Substitutions in a minibinder against the transcriptional activator HlyU

Target, HlyU from Alphaproteobacteria (possibly a single domain): MKTRNPDPSFAAEAACTLLRALASPHRLMMMCALLDRDRSVGELAETLGMRIANVSQHLTLLRKDGLVTARRDGQTVWYAIASPAARELLAALHGIYCTPAAGDVPSSNTRQAPSSDKRPPR

Starting binder, 79 residues: HKKIEKIIEIIEILIEFLEILAKLAKNAKNAEEFEKKARKYLEELKEEVRKEFSEEETEALAELAEKLLAEILKFMKKQ

Predicted structure:
Amino acid sequence: MKTRNPDPSFAAEAACTLLRALASPHRLMMMCALLDRDRSVGELAETLGMRIANVSQHLTLLRKDGLVTARRDGQTVWYAIASPAARELLAALHGIYCTPAAGDVPSSNTRQAPSSDKRPPR
Amino acid sequence: HKKIEKIIEIIEILIEFLEILAKLAKNAKNAEEFEKKARKYLEELKEEVRKEFSEEETEALAELAEKLLAEILKFMKKQ
């Protein structure tokens, strides 16, 4: 079949790509922080307690998937949600997802912490 | 932490839903057959979600799933 003429399953696969990009705690929190206004890398890093380099790396992934867009205003680069589908998804989940503050509590993971296999980028 | 994990869980459920919808769309004879099977699966999914999630969370998931299904149906009917 033609690679450009989408079959019916193509729309579902495109939606999967969107959802997979959001299935990351850091990227989800960043997108939720962008829901009410545009933010710079530094602001996202401060708000979420993340290193600037990590935020930049996630923003690059989100931009590649079409979920955010960047604009330069002077010396600052501002990010905004670029996907109406992502915005609708996040708005629908807003009541469930109360605040990044609940995830900001610094506490030791001494119990059911997912001891991931790898590379703790702390 | 737990709220983020719950939201991720909802997103993963929607991904599974879409993967099944893609398979159904590829194998269905027409949009009517696809819609019938997809809505049956959606109802089964809602029943399972209610067991682990609040009514508000289940409604949000259902609303999102309905929108995704509607977009795929619109695409199929354009064909």

The site on HlyU was mostly helical and hydrophobic. Binder helix 1 ran from a patch around target Pro25, Leu28, Leu93 and Tyr97, past Leu19, to a stretch of small residues including Ser9, Ala12 and Cys16. Binder helix 3 met target Leu89, Ala92, Leu93 and Ile96, and further along Pro8, Ala11 and Ala12. Binder Glu19 and Lys67 formed salt bridges with target Arg20 and Glu88, respectively. All structures and effects on binding were computed, not measured. Each mutant was made from and compared with the working design, meaning the best one up to that point.

The first mutant, A25V+A60S, changed two binder alanines, which touched target Pro8 and Ile96, respectively. Predicted affinity was about the same, and the starting binder remained the working design. Both new residues kept those partners, and Val25 also reached target Ser9. However, binder Ile10 lost target Leu93 and binder Ala22 lost Ser9, so gains and losses may have cancelled.

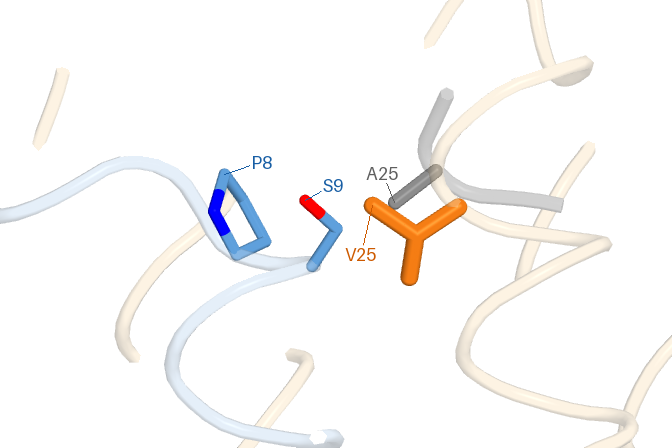
A25V beside target Pro8 and Ser9, with the old side chain in gray, the new one in orange and target residues in blue. In every panel, a dashed line is a polar contact in that particular model; only those that persist from model to model count as bonds in the text.

A22K replaced a helix 1 alanine that rested against target Ser9. Predicted affinity increased, and the mutant became the working design. Lys22 lay against target Ala12 instead, while binder Leu64 lost contact with target Ala92. Lysine offers a long aliphatic stem for packing, and its charge may have suited the nearby target Glu13.

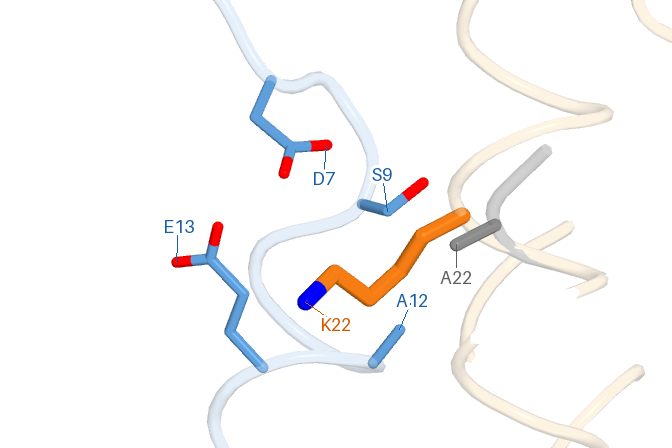
A22K with target Asp7, Ser9, Ala12 and Glu13.

I7M altered a helix 1 residue lying among target Leu28, Leu93 and Tyr97. The substitution increased predicted affinity and was carried forward. Met7 kept the same partners, while binder Ile8, Ile11 and Leu64 gained contacts with target Ser24, Leu28 and Ala92, respectively. The flexible, unbranched methionine may have let its neighbors settle more closely against the target.

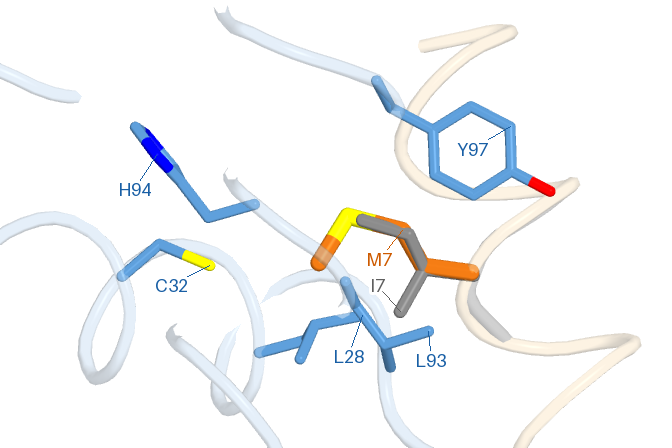
I7M with target Leu28, Cys32, Leu93, His94 and Tyr97.

E56D shortened an acidic side chain in helix 3 that leaned on target Ile96. Predicted affinity hardly moved, so Glu56 stayed. Asp56 only grazed Ile96, and binder Met7 picked up target Cys32. Either the original contact contributed little or the new one made up for it.

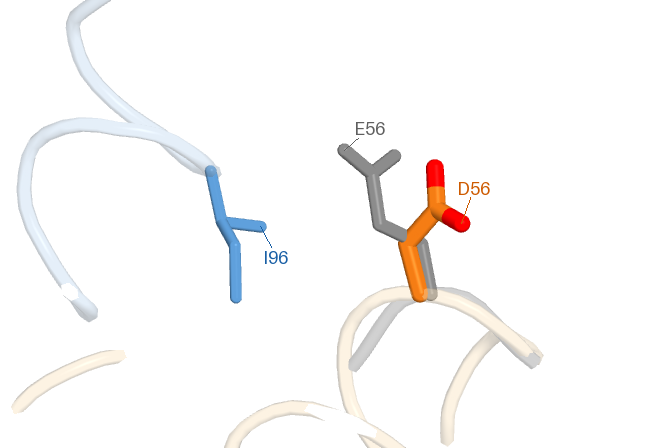
E56D beside target Ile96.

I8Y put an aromatic ring where binder Ile8 touched target Ser24, Pro25 and Leu28. Predicted affinity decreased sharply, and the mutant was discarded. Tyr8 lost those partners and contacted only target Ala23. The ring was probably too bulky for the place where helix 1 passed this short target loop.

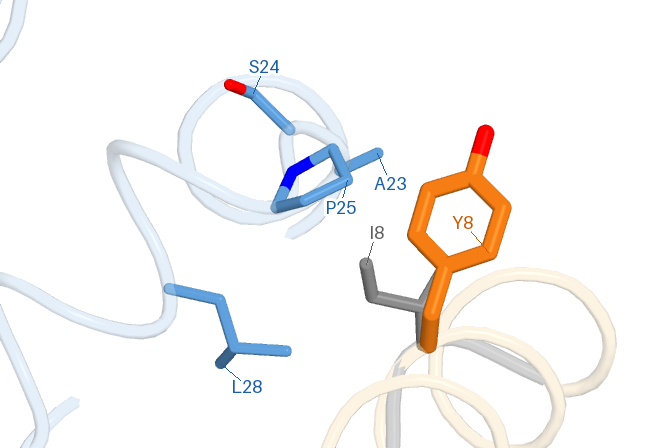
I8Y with target Ala23, Ser24, Pro25 and Leu28, the previous binder superimposed on the new pose.

I8V trimmed the same isoleucine, facing target Ser24, Pro25 and Leu28, by one carbon. There was no appreciable change in predicted affinity, and Ile8 was retained. Val8 touched target Ala23 and Pro25, and binder Ile11 also reached Ala23. Together with the tyrosine result, this suggested that position 8 suited a compact aliphatic side chain.

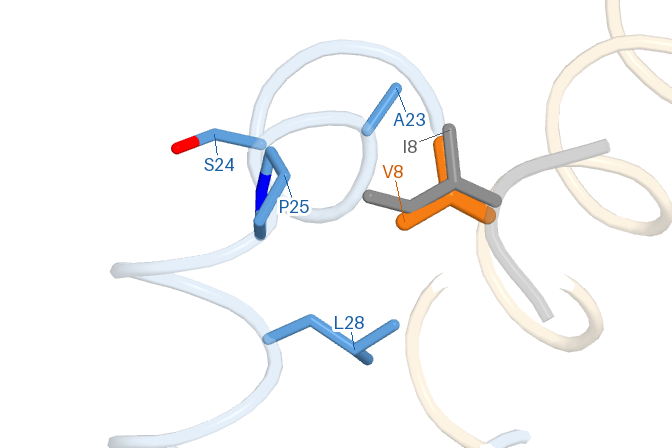
I8V with target Ala23, Ser24, Pro25 and Leu28.

L18T exchanged a helix 1 leucine, then in contact with target Ala15 and Cys16, for a smaller, more polar residue. An increase in predicted affinity made this the new working design. Thr18 sat against target Ala12 and Cys16. Binder Ile8 and Ile11 gained target Ala23 and binder Leu14 gained target Leu19, although binder Lys22 lost the packing it had by then made against target Glu13. Less bulk at position 18 may have let the helix lie closer along its length.

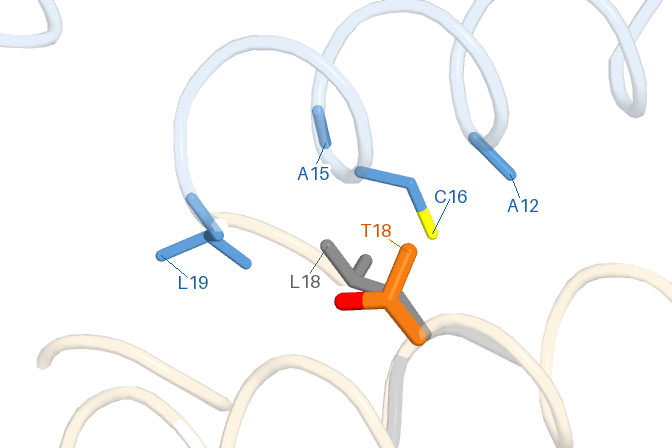
L18T with target Ala12, Ala15, Cys16 and Leu19.

L61I changed a helix 3 residue that had no consistent contact with the target. Predicted affinity stayed level, and the substitution was not kept. Ile61 did not engage the target either, which probably explained the result.

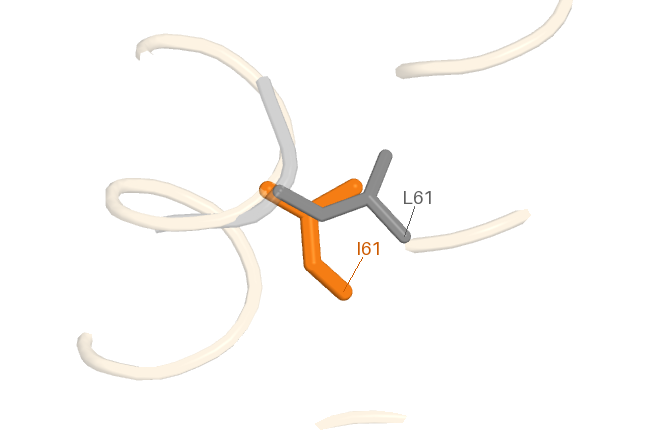
L61I, with no target residue near enough to be shown.

E9L removed a charge from a helix 1 position that also lacked a regular partner on the target. With predicted affinity essentially unchanged, Glu9 remained. Leu9 found no partner, and a new contact between binder Phe75 and target Phe10 brought no evident benefit. Added hydrophobicity seemed to be of little use away from the interface.

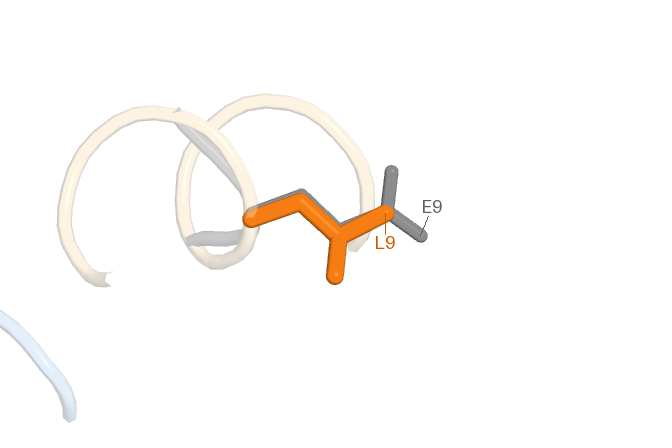
E9L, with no target residue close enough to appear.

I4T replaced a helix 1 isoleucine that spanned target Pro25, Leu28 and Met29. The mutant roughly matched the working design in predicted affinity and was set aside. Thr4 retained only Pro25, suggesting that the other contacts at this end of the helix added little.

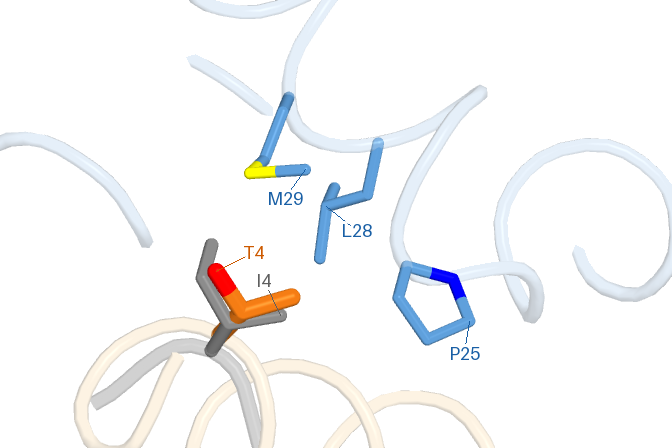
I4T with target Pro25, Leu28 and Met29.

L64M altered a helix 3 leucine lying against target Leu89 and Ala92. Predicted affinity was similar, and Leu64 was kept. Met64 touched only Leu89. The position appeared to accept either hydrophobic residue, but methionine did not repeat the benefit seen at position 7.

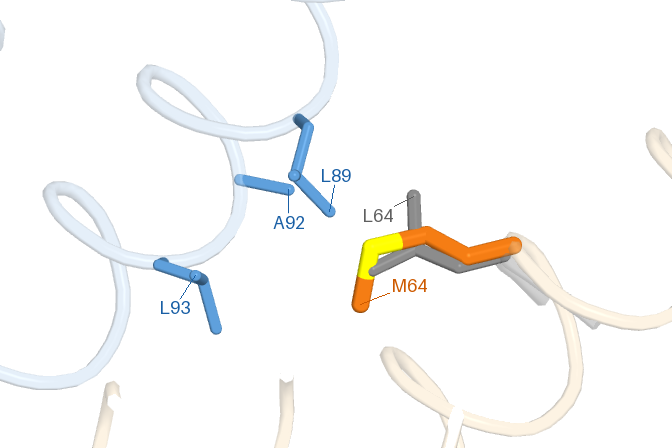
L64M with target Leu89, Ala92 and Leu93.

E57M replaced a helix 3 glutamate that lay against target Tyr97 and hydrogen-bonded to it. Predicted affinity decreased, so the working design stood. Met57 touched target Ile96 and Tyr97 but made no hydrogen bond. The added nonpolar contact apparently did not repay that loss.

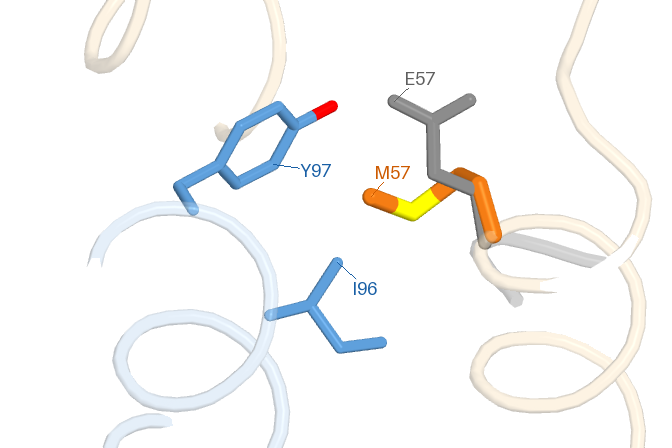
E57M beside target Ile96 and Tyr97.

K67F changed the helix 3 lysine that ran alongside target Glu88 and formed a salt bridge with it. This decreased predicted affinity and was not adopted. Phe67 contacted target Ala85 and Glu88, while binder Ile72 gained target Ala11 and binder Phe75 lost target Pro8. The likely cost was leaving a carboxylate beside a nonpolar ring in place of a positive charge.

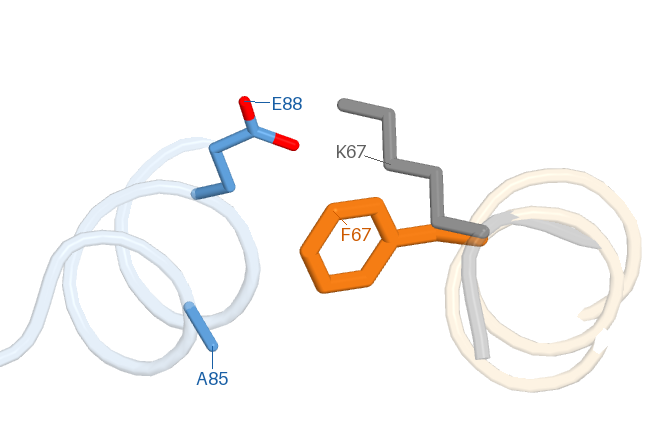
K67F with target Ala85 and Glu88, the previous binder superimposed on the new pose.

E57L placed leucine at the binder position that hydrogen-bonded to target Tyr97. Predicted affinity decreased, and Glu57 was again retained. Like methionine, Leu57 touched target Ile96 and Tyr97 without the hydrogen bond, and binder Lys22 also lost a salt bridge to target Glu13. The similar results with two differently shaped hydrophobic residues pointed to the glutamate's polar end as the important feature.

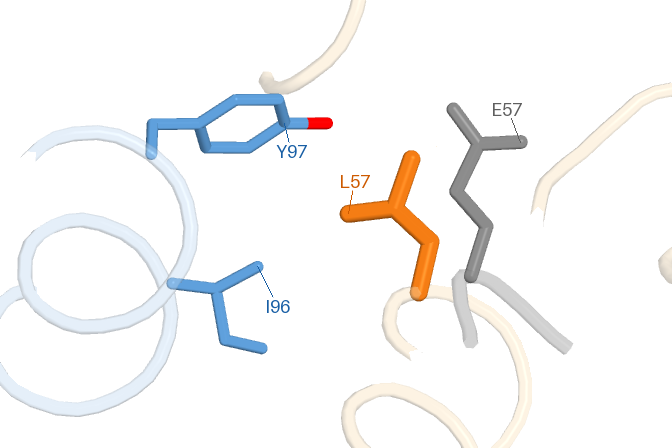
E57L beside target Ile96 and Tyr97.

A60V+I72V enlarged one helix 3 residue, which touched target Ile96, and shortened another, which touched target Ala12. The pair increased predicted affinity, and both substitutions entered the working design. Each valine kept the old partner, with Val60 adding target Ala92 and Val72 adding target Ala11. Binder Thr18 and Ala25 gained target Ala15 and Ser9, respectively, and binder Lys22 traded its salt bridge with target Glu13 for packing against it. Redistributing bulk along helix 3 may have improved the fit of both helices, but neither substitution was tested alone.

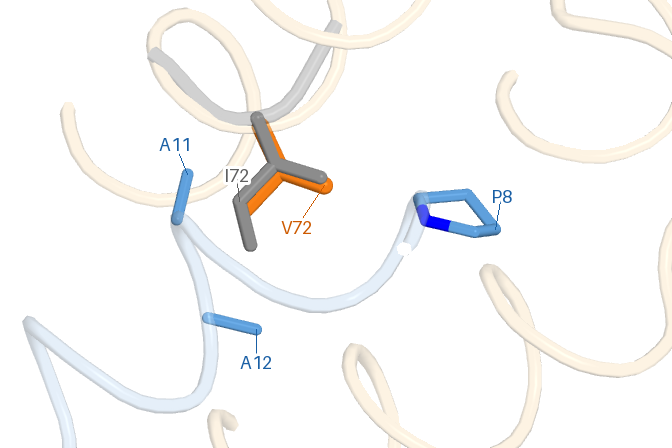
I72V with target Pro8, Ala11 and Ala12, the previous binder superimposed on the new pose.

K3A truncated a helix 1 lysine that rested on target Tyr97 and hydrogen-bonded to its backbone. Predicted affinity showed little change, and Lys3 stayed. Ala3 still touched Tyr97 without the hydrogen bond, and binder Lys22 gained target Ser9. A bond made by a flexible side chain at the edge of the interface was perhaps worth little.

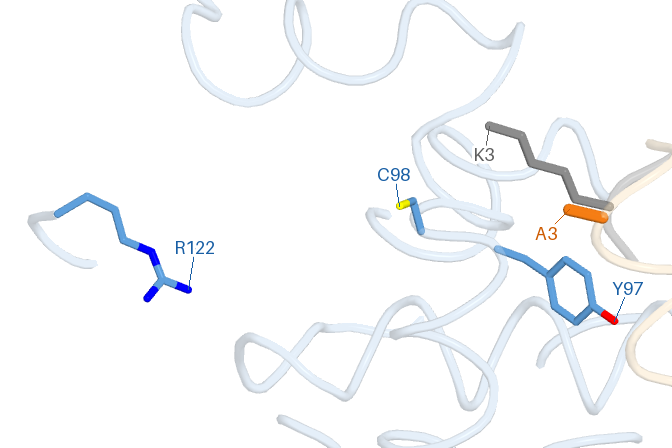
K3A with target Tyr97, Cys98 and Arg122.

The best design overall was I7M+L18T+A22K+A60V+I72V, with a large increase in predicted affinity over the start and a confidently modelled interface.

Its sequence was: HKKIEKMIEIIEILIEFTEILKKLAKNAKNAEEFEKKARKYLEELKEEVRKEFSEEETEVLAELAEKLLAEVLKFMKKQ

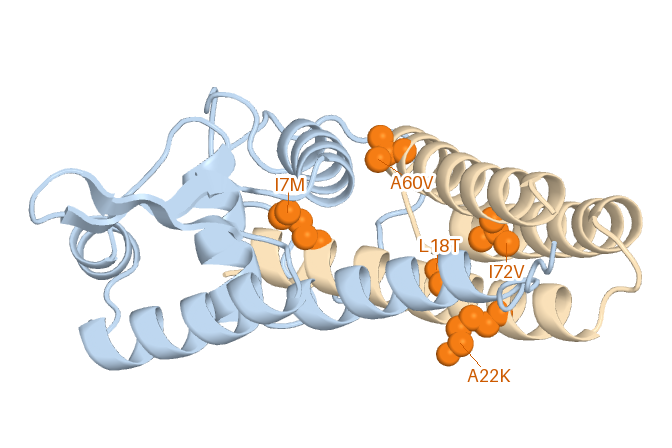
The final complex, with the target in pale blue, the binder in pale orange and side chains that differ from the start as orange spheres.

The predictions favored a largely hydrophobic face built from two binder helices. On helix 1, Met7, Ile8, Ile10, Ile11, Leu14 and Ile15 covered the surface around target Leu19, Ala23, Leu28, Leu93 and Tyr97, although of these only positions 7 and 8 were varied. Methionine was preferred to isoleucine at 7, and isoleucine or valine suited 8. Opposite the small residues around target Ala12, threonine was preferred to leucine at 18 and lysine to alanine at 22. On helix 3, valines at 60 and 72 were favored as a pair, with leucine or methionine at 64.

Around this face, the predictions favored keeping binder Glu57 for its hydrogen bond to target Tyr97 and binder Lys67 for its salt bridge to target Glu88. The final model also paired binder Glu19 and Lys26 with target Arg20 and Glu13, but those bridges went untested. The substitutions tried at binder positions 3, 4, 9, 56 and 61 made little difference. What the predictions advised against was a bulky ring at position 8 and hydrophobic replacements for the charged residues at 57 and 67.